Engineer: The target is a Rieske domain-containing protein from Actinomycetes: MRLPDPLGGGLQEVHVVTFSVAGRNNCAVIAGEPYVYARTDEGSFVMRARCPHRGGPLHLAELAPEGNRLVCPWHERKTSLTRLRQEIPAVRSGDTVTAVFPGLPDAEVCTGHRPLSADLAG

The starting design is an 88-residue minibinder: QPPPPGPPLDLNSPEVQALRREIDAFMARSKLSPAQKEDLRNKMAGLEEEFSGGGGNPAIPSMSPERKLREFRQMVESIRRQYEAKAQ

A model of the two together, with the target as the first chain:
Amino acid sequence: MRLPDPLGGGLQEVHVVTFSVAGRNNCAVIAGEPYVYARTDEGSFVMRARCPHRGGPLHLAELAPEGNRLVCPWHERKTSLTRLRQEIPAVRSGDTVTAVFPGLPDAEVCTGHRPLSADLAG
Amino acid sequence: QPPPPGPPLDLNSPEVQALRREIDAFMARSKLSPAQKEDLRNKMAGLEEEFSGGGGNPAIPSMSPERKLREFRQMVESIRRQYEAKAQ
Repeated sequence: MRLPDPLGGGLQEVHVVTFSVAGRNNCAVIAGEPYVYARTDEGSFVMRARCPHRGGPLHLAELAPEGNRLVCPWHERKTSLTRLRQEIPAVRSGDTVTAVFPGLPDAEVCTGHRPLSADLAG
Repeated sequence: QPPPPGPPLDLNSPEVQALRREIDAFMARSKLSPAQKEDLRNKMAGLEEEFSGGGGNPAIPSMSPERKLREFRQMVESIRRQYEAKAQ
């Protein structure tokens, strides 16, 4: 799907992807970057599954005791849920979620599976 | 030209098997609920997938086998500490 460029220079490429909120196809992979649907005490949203620091498995993170942050098991780095929640626009419908990802026109898009920590699985 | 990716972490190696046994022994003696044990097993499986090539993290294939094992051990220990705190 393409959205108008606000400067009138052409269409900005985006990928609209529908994937499962749980189970076998719960991960969207866009140009090699994995994304999952998180269900947390702070809300539900599509988030990157790679920690911004070194790409650790954010889908395996736990919610920090103070809330509002995830603790990635790689070096125990904390990442803000507020920031993660704002990155990817998405709408859930039943067992699926549809999300909008920016990307190059020929970016690879596929789905797969990632196990989620209990703190992200609702 | 970057060097070719190294082999994935050998999940059958004595080092990885020892870490799995440490986690199993911890779970056997812990006061964790069955749901917490299943969550720990699920995280371990996800971590193993990350280092055996299934996670898609571009930084991992470039690591030496020794570094892969070191990083894997550190992440296993981090996960274990999370559950030690819950076992109280």

How does it sit?

Analyst: The structures and binding changes here are all computed predictions, not measurements. Binder helix 2 lies along target residues Leu116 to Ala118, and the following loop hydrogen-bonds to target Arg50, Gly55 and Arg114. Helix 4 covers target Pro57, Pro73 and Trp74, forming salt bridges with target Glu62 and Glu76.

Engineer: How does Asp39Arg alter the binder's interaction with the target?

Analyst: The predicted interaction is greatly diminished. Asp39, in binder helix 2, rests against target Ala118 and hydrogen-bonds to its backbone. A long, positive arginine probably cannot reproduce that close fit, and the design has no reliable placement.

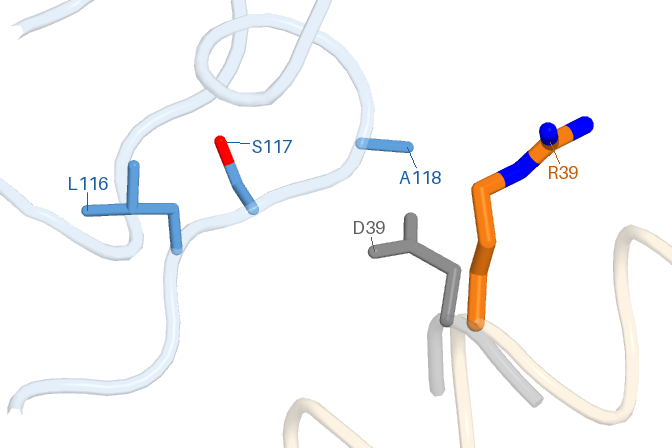
Asp39Arg beside target Leu116, Ser117 and Ala118, with the old side chain gray, the new one orange and target residues blue. Each close-up shows one of several predicted models, with close polar atoms joined by dashes; the discussion ignores those that don't recur across predictions.

Engineer: Should Leu47Phe with Met75Phe bind worse than the starting design?

Analyst: Yes, far worse, with no convincing complex predicted. Binder Leu47 in helix 2 only grazes target Leu60, while Met75 in helix 4 nestles against target Pro57 and Trp74. Rigid rings may fit poorly, though either substitution could be responsible.

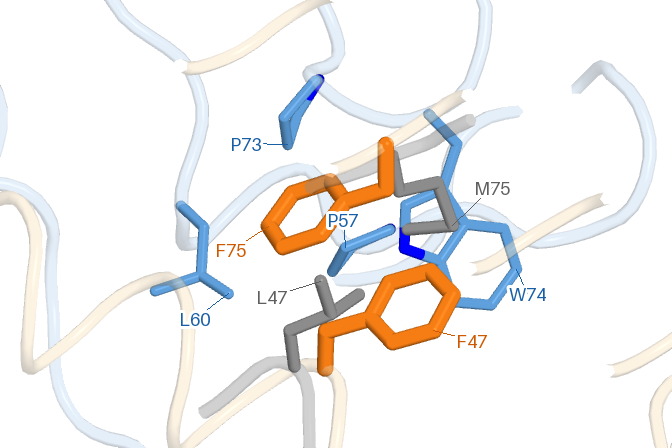
Met75Phe and Leu47Phe with target Pro57, Leu60, Pro73 and Trp74.

Engineer: Does Gly56Pro damage binding?

Analyst: It does; predicted binding suffers badly. This binder loop glycine hydrogen-bonds through its backbone to target Arg50. Proline restricts the backbone and may distort the loop, which would explain why no dependable pose emerges.

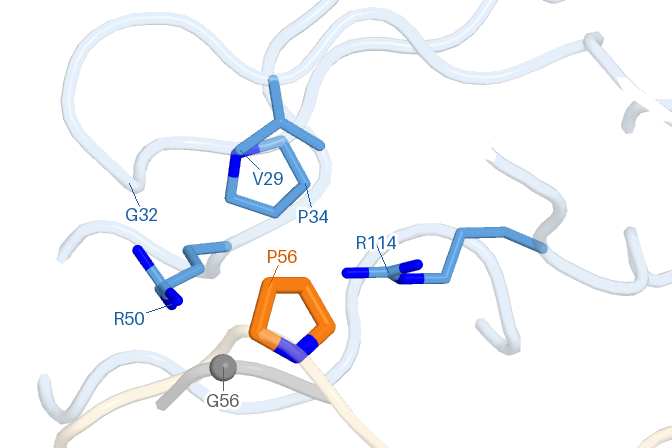
Gly56Pro overlaid on the earlier pose, near target Pro34, Arg50 and Arg114.

Engineer: Would Met27Leu with Arg67Glu compromise the binder's hold?

Analyst: Unlikely; the hold is predicted to tighten, making this the best design so far, and both carry forward. Binder Arg67 in helix 4 sits near the likewise positive target Arg54. Glutamate makes no lasting contact but plausibly relieves that repulsion. Binder position 27, in helix 1, has no steady contact with either side chain, although its contribution cannot be excluded.

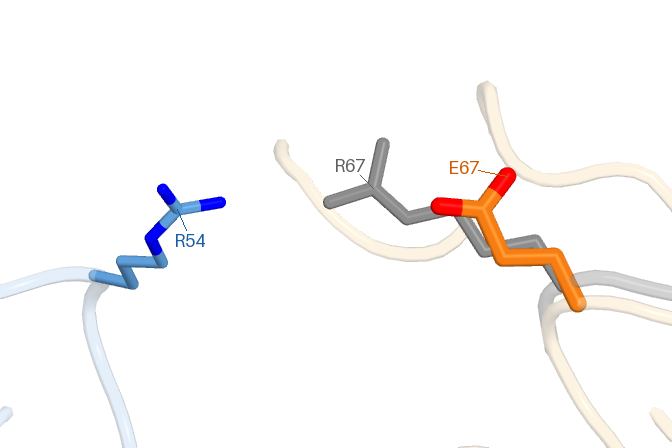
Arg67Glu with target Arg54.

Engineer: What do Pro58Asp and Arg81Lys together do to binding?

Analyst: They severely impair modelled binding, leaving the pose uncertain. Binder Pro58 in helix 3 brushes target Arg50, and Arg81 in helix 4 forms a salt bridge with target Glu76. Aspartate sacrifices proline's rigidity, while lysine keeps the charge but offers fewer hydrogen bonds. Either might matter.

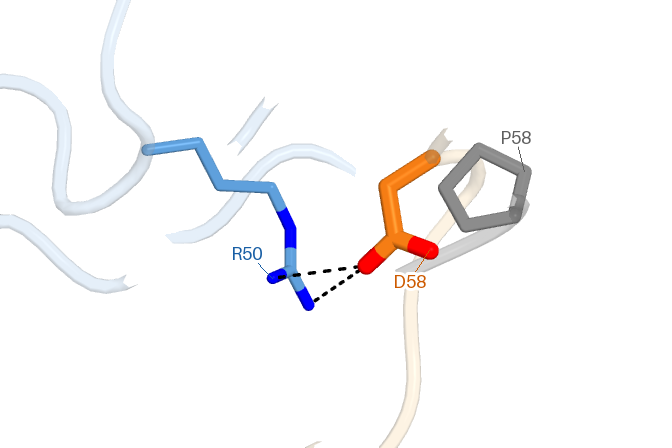
Pro58Asp with target Arg50.

Engineer: How does Ala25Glu alter the interaction?

Analyst: It leaves the predicted interaction essentially unaltered. Neither side chain at this spot in binder helix 1 steadily engages the target, and alanine stays.

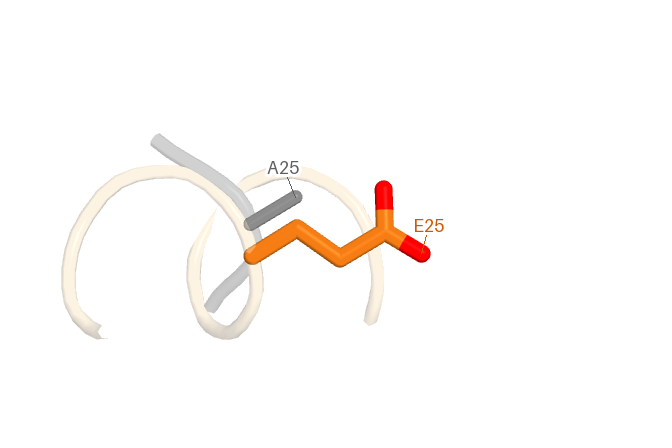
Ala25Glu, with no target residue close enough to draw.

Engineer: Should Met75Phe with Ser78Ala bind worse than the best design so far?

Analyst: Yes, it is expected to bind far worse, and its placement is unresolved. Binder Met75 lies against target Pro57, Pro73 and Trp74, while nearby Ser78 hydrogen-bonds to target Glu76. Alanine removes that hydroxyl. Both designs containing Phe75 fare badly, which casts suspicion on the ring without isolating it.

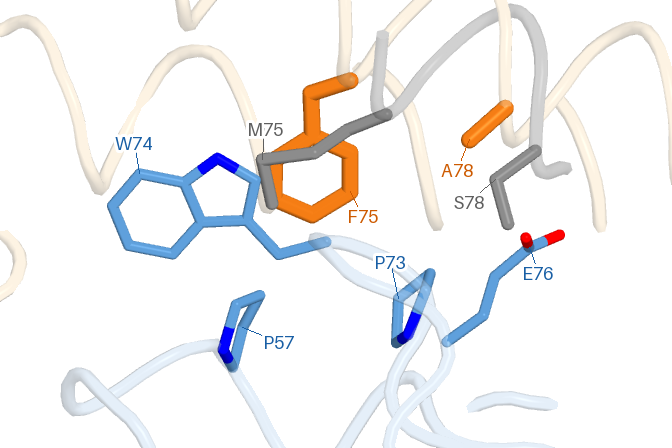
Met75Phe and Ser78Ala with target Pro57, Pro73, Trp74 and Glu76.

Engineer: Assess whether Asn57Pro damages binding.

Analyst: It does; computed binding falls sharply. Asn57 in the binder loop hydrogen-bonds to the backbone of target Gly55. Proline loses that bond and only skims target Gly32 and Arg50. Binder Glu50 gains contact with target His59 and a salt bridge to target Arg114, apparently without compensating.

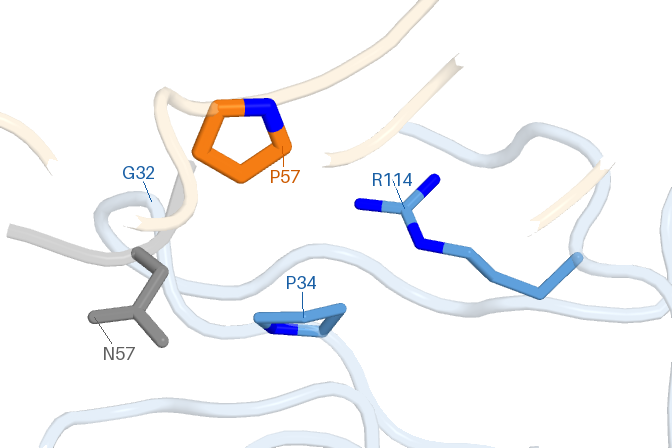
Asn57Pro with the old binder overlaid on the new pose, near target Gly32, Pro34 and Arg114.

Engineer: Would Lys43Tyr with Met75Ile compromise the hold?

Analyst: Yes, severely by prediction, with no settled arrangement. Lys43 in binder helix 2 leans on target Ser117, and binder Met75 covers the target's proline and tryptophan patch. Both are flexible, so an aromatic ring or a branched chain may adapt less well.

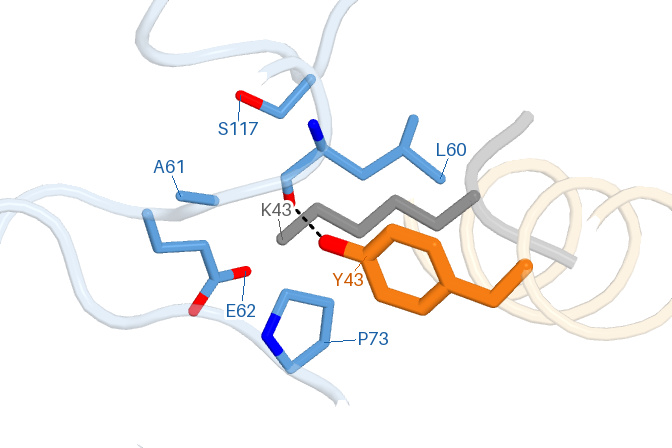
Lys43Tyr with target Leu60, Glu62, Pro73 and Ser117.

Engineer: Explain what Gly55Asp with Asn57Tyr does to binding.

Analyst: The pair greatly impairs predicted binding, and no trustworthy pose remains. Binder Gly55 makes backbone hydrogen bonds to target Arg50 and Arg114. Aspartate would complement their charge but may disfavor the loop's shape, while tyrosine removes the binder amide that bonds to target Gly55.

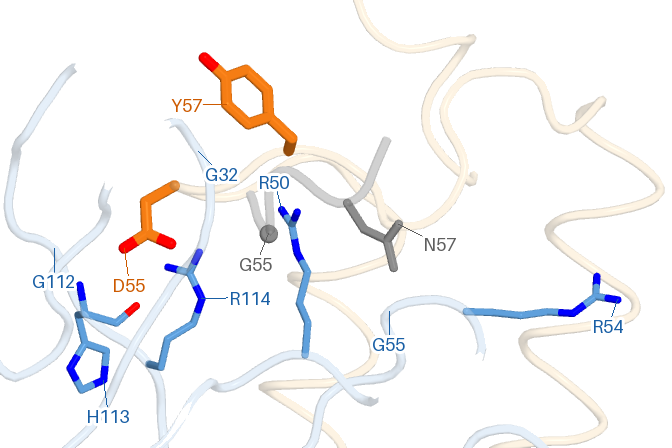
Asn57Tyr and Gly55Asp overlaid on the earlier pose, near target Arg50, Gly55 and Arg114.

Engineer: How do Asn42Trp and Ser78Val together alter the interaction?

Analyst: The modelled interaction is much diminished, with no clear docking. Binder Asn42 in helix 2 hydrogen-bonds to the backbone of target Leu116, and binder Ser78 to target Glu76. Larger, more hydrophobic replacements probably forfeit those bonds, though their effects cannot be separated.

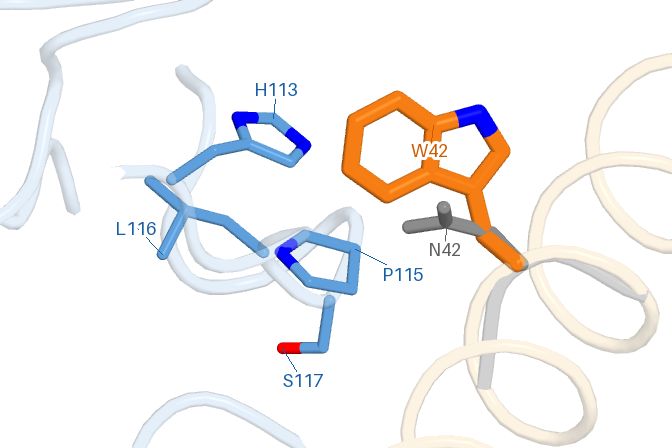
Asn42Trp overlaid on the earlier pose, near target Pro115, Leu116 and Ser117.

Engineer: Should Gly6Leu bind worse than the best design so far?

Analyst: No, predicted binding is about the same, and it is not kept. Neither residue in this early binder loop holds the target. Elsewhere, binder Glu71 gains a salt bridge to target Arg54 and binder Gln74 a hydrogen bond to target His75, without evident benefit.

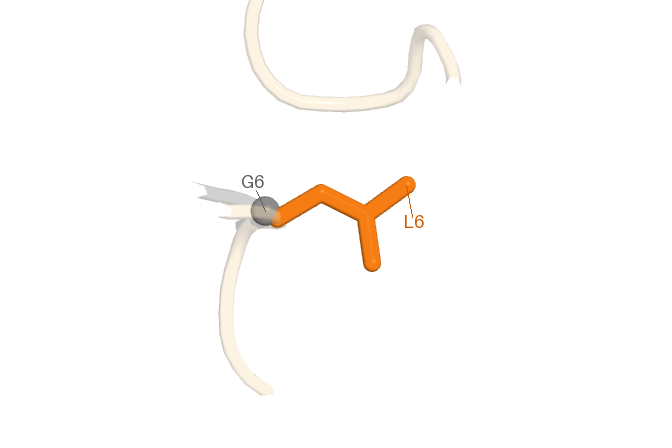
Gly6Leu, with no target residue close enough to draw.

Engineer: Does Lys43Phe with Asn57Ser damage binding?

Analyst: It does; expected binding suffers greatly, and the pose becomes doubtful. Phenylalanine puts a nonpolar ring where binder Lys43 meets target Ser117. Serine remains polar but may be too short to reach target Gly55 as binder Asn57 does.

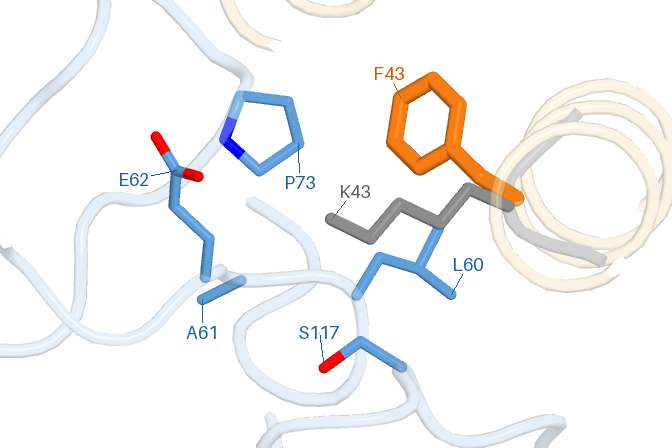
Lys43Phe overlaid on the earlier pose, near target Leu60, Ala61, Glu62 and Ser117.

Engineer: Would Val76Ile with Tyr83His compromise the hold?

Analyst: Unlikely; the predicted hold tightens, and both join the best design so far. These positions in binder helix 4 make no steady target contact before or after, so contacts do not explain the gain.

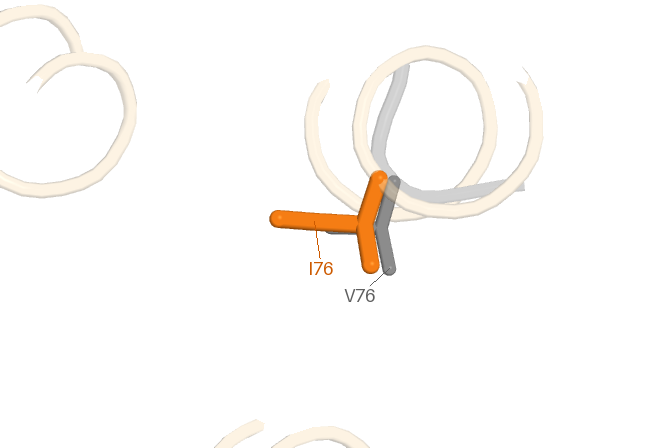
Val76Ile, with no target residue close enough to draw.

Engineer: What does Pro61Asp do to binding?

Analyst: It enhances predicted binding and carries forward. Neither residue at this position in binder helix 3 steadily touches the target, but other contacts shift. Binder Glu50 gains a salt bridge with target Arg114, binder Ala59 meets target Trp74, and binder Met75 regains target Pro57. Meanwhile, binder Ile60 leaves target Trp74 and binder Glu71 loses a hydrogen bond to target His75. Removing proline may let this segment settle differently.

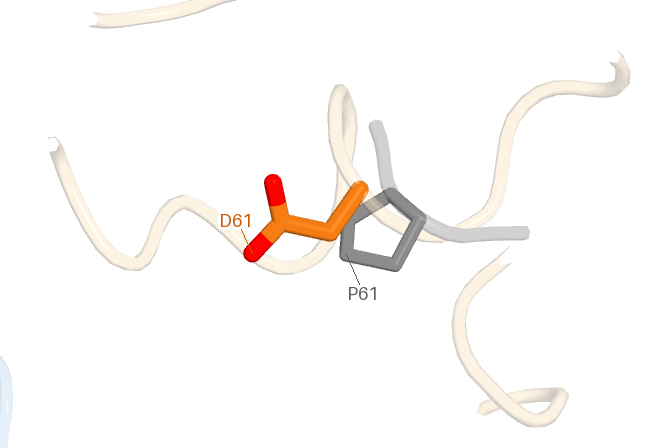
Pro61Asp, with no target residue close enough to draw.

Engineer: Should Lys43Phe with Asn57Gln bind worse than that design?

Analyst: Yes, far worse in the prediction, with no credible placement. Binder Lys43 now touches target Leu60 and Ser117, while binder Asn57 rests on target Arg50 and bonds to target Gly55. Glutamine's extra length may misplace its amide, but phenylalanine could equally be responsible.

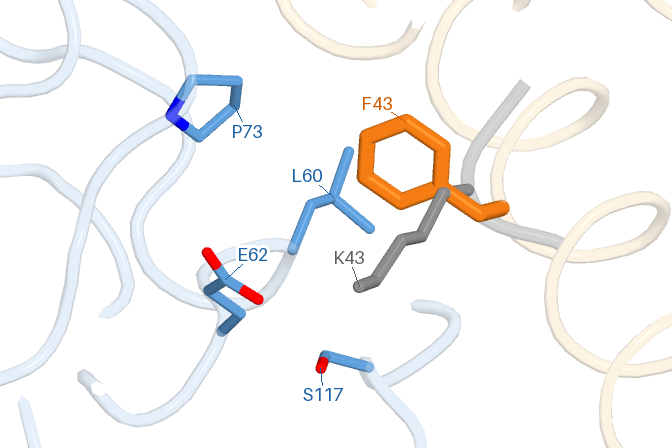
Lys43Phe overlaid on the earlier pose, near target Leu60, Glu62, Pro73 and Ser117.

Engineer: Which design is best overall?

Analyst: The one carrying Met27Leu, Pro61Asp, Arg67Glu, Val76Ile and Tyr83His. It has a confidently modelled interface and is predicted to bind far better than the start: QPPPPGPPLDLNSPEVQALRREIDAFLARSKLSPAQKEDLRNKMAGLEEEFSGGGGNPAIDSMSPEEKLREFRQMIESIRRQHEAKAQ

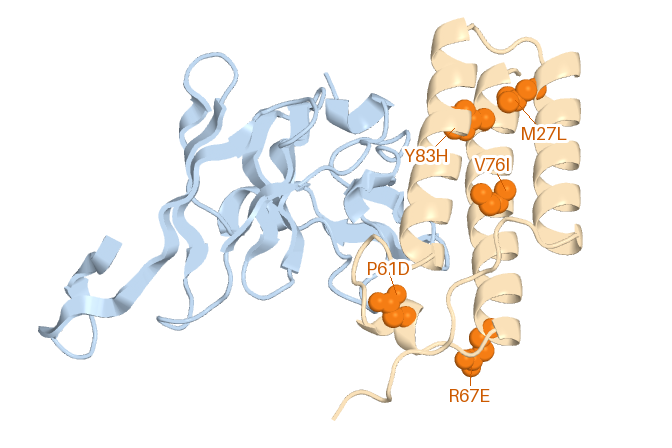
The final complex, with the target pale blue, the binder pale orange and side chains that differ from the start as orange spheres.

Engineer: What does this target want from a binder?

Analyst: The predictions favor a hydrophobic patch surrounded by well-placed polar groups. Binder Ala59, Met63, Met75 and Ile79 together cover target Pro57, Pro73 and Trp74. Short polar side chains at binder Asp39, Asn42 and Asn57 bond to the target's backbone, while binder Gly55 and Gly56 offer their own backbone to target arginines. Binder Glu50 pairs with target Arg114, binder Glu71 bonds to target Trp74, and binder Ser78 and Arg81 engage target Glu76.

They disfavor arginine at binder position 39 and proline at 56 or 57. Aromatic residues at 43 or 75 and losing the hydroxyl at 78 also look risky, though that evidence comes only from paired substitutions. The predicted gains come from keeping the main contact residues and adjusting those around them, probably including the removal of positive charge near target Arg54.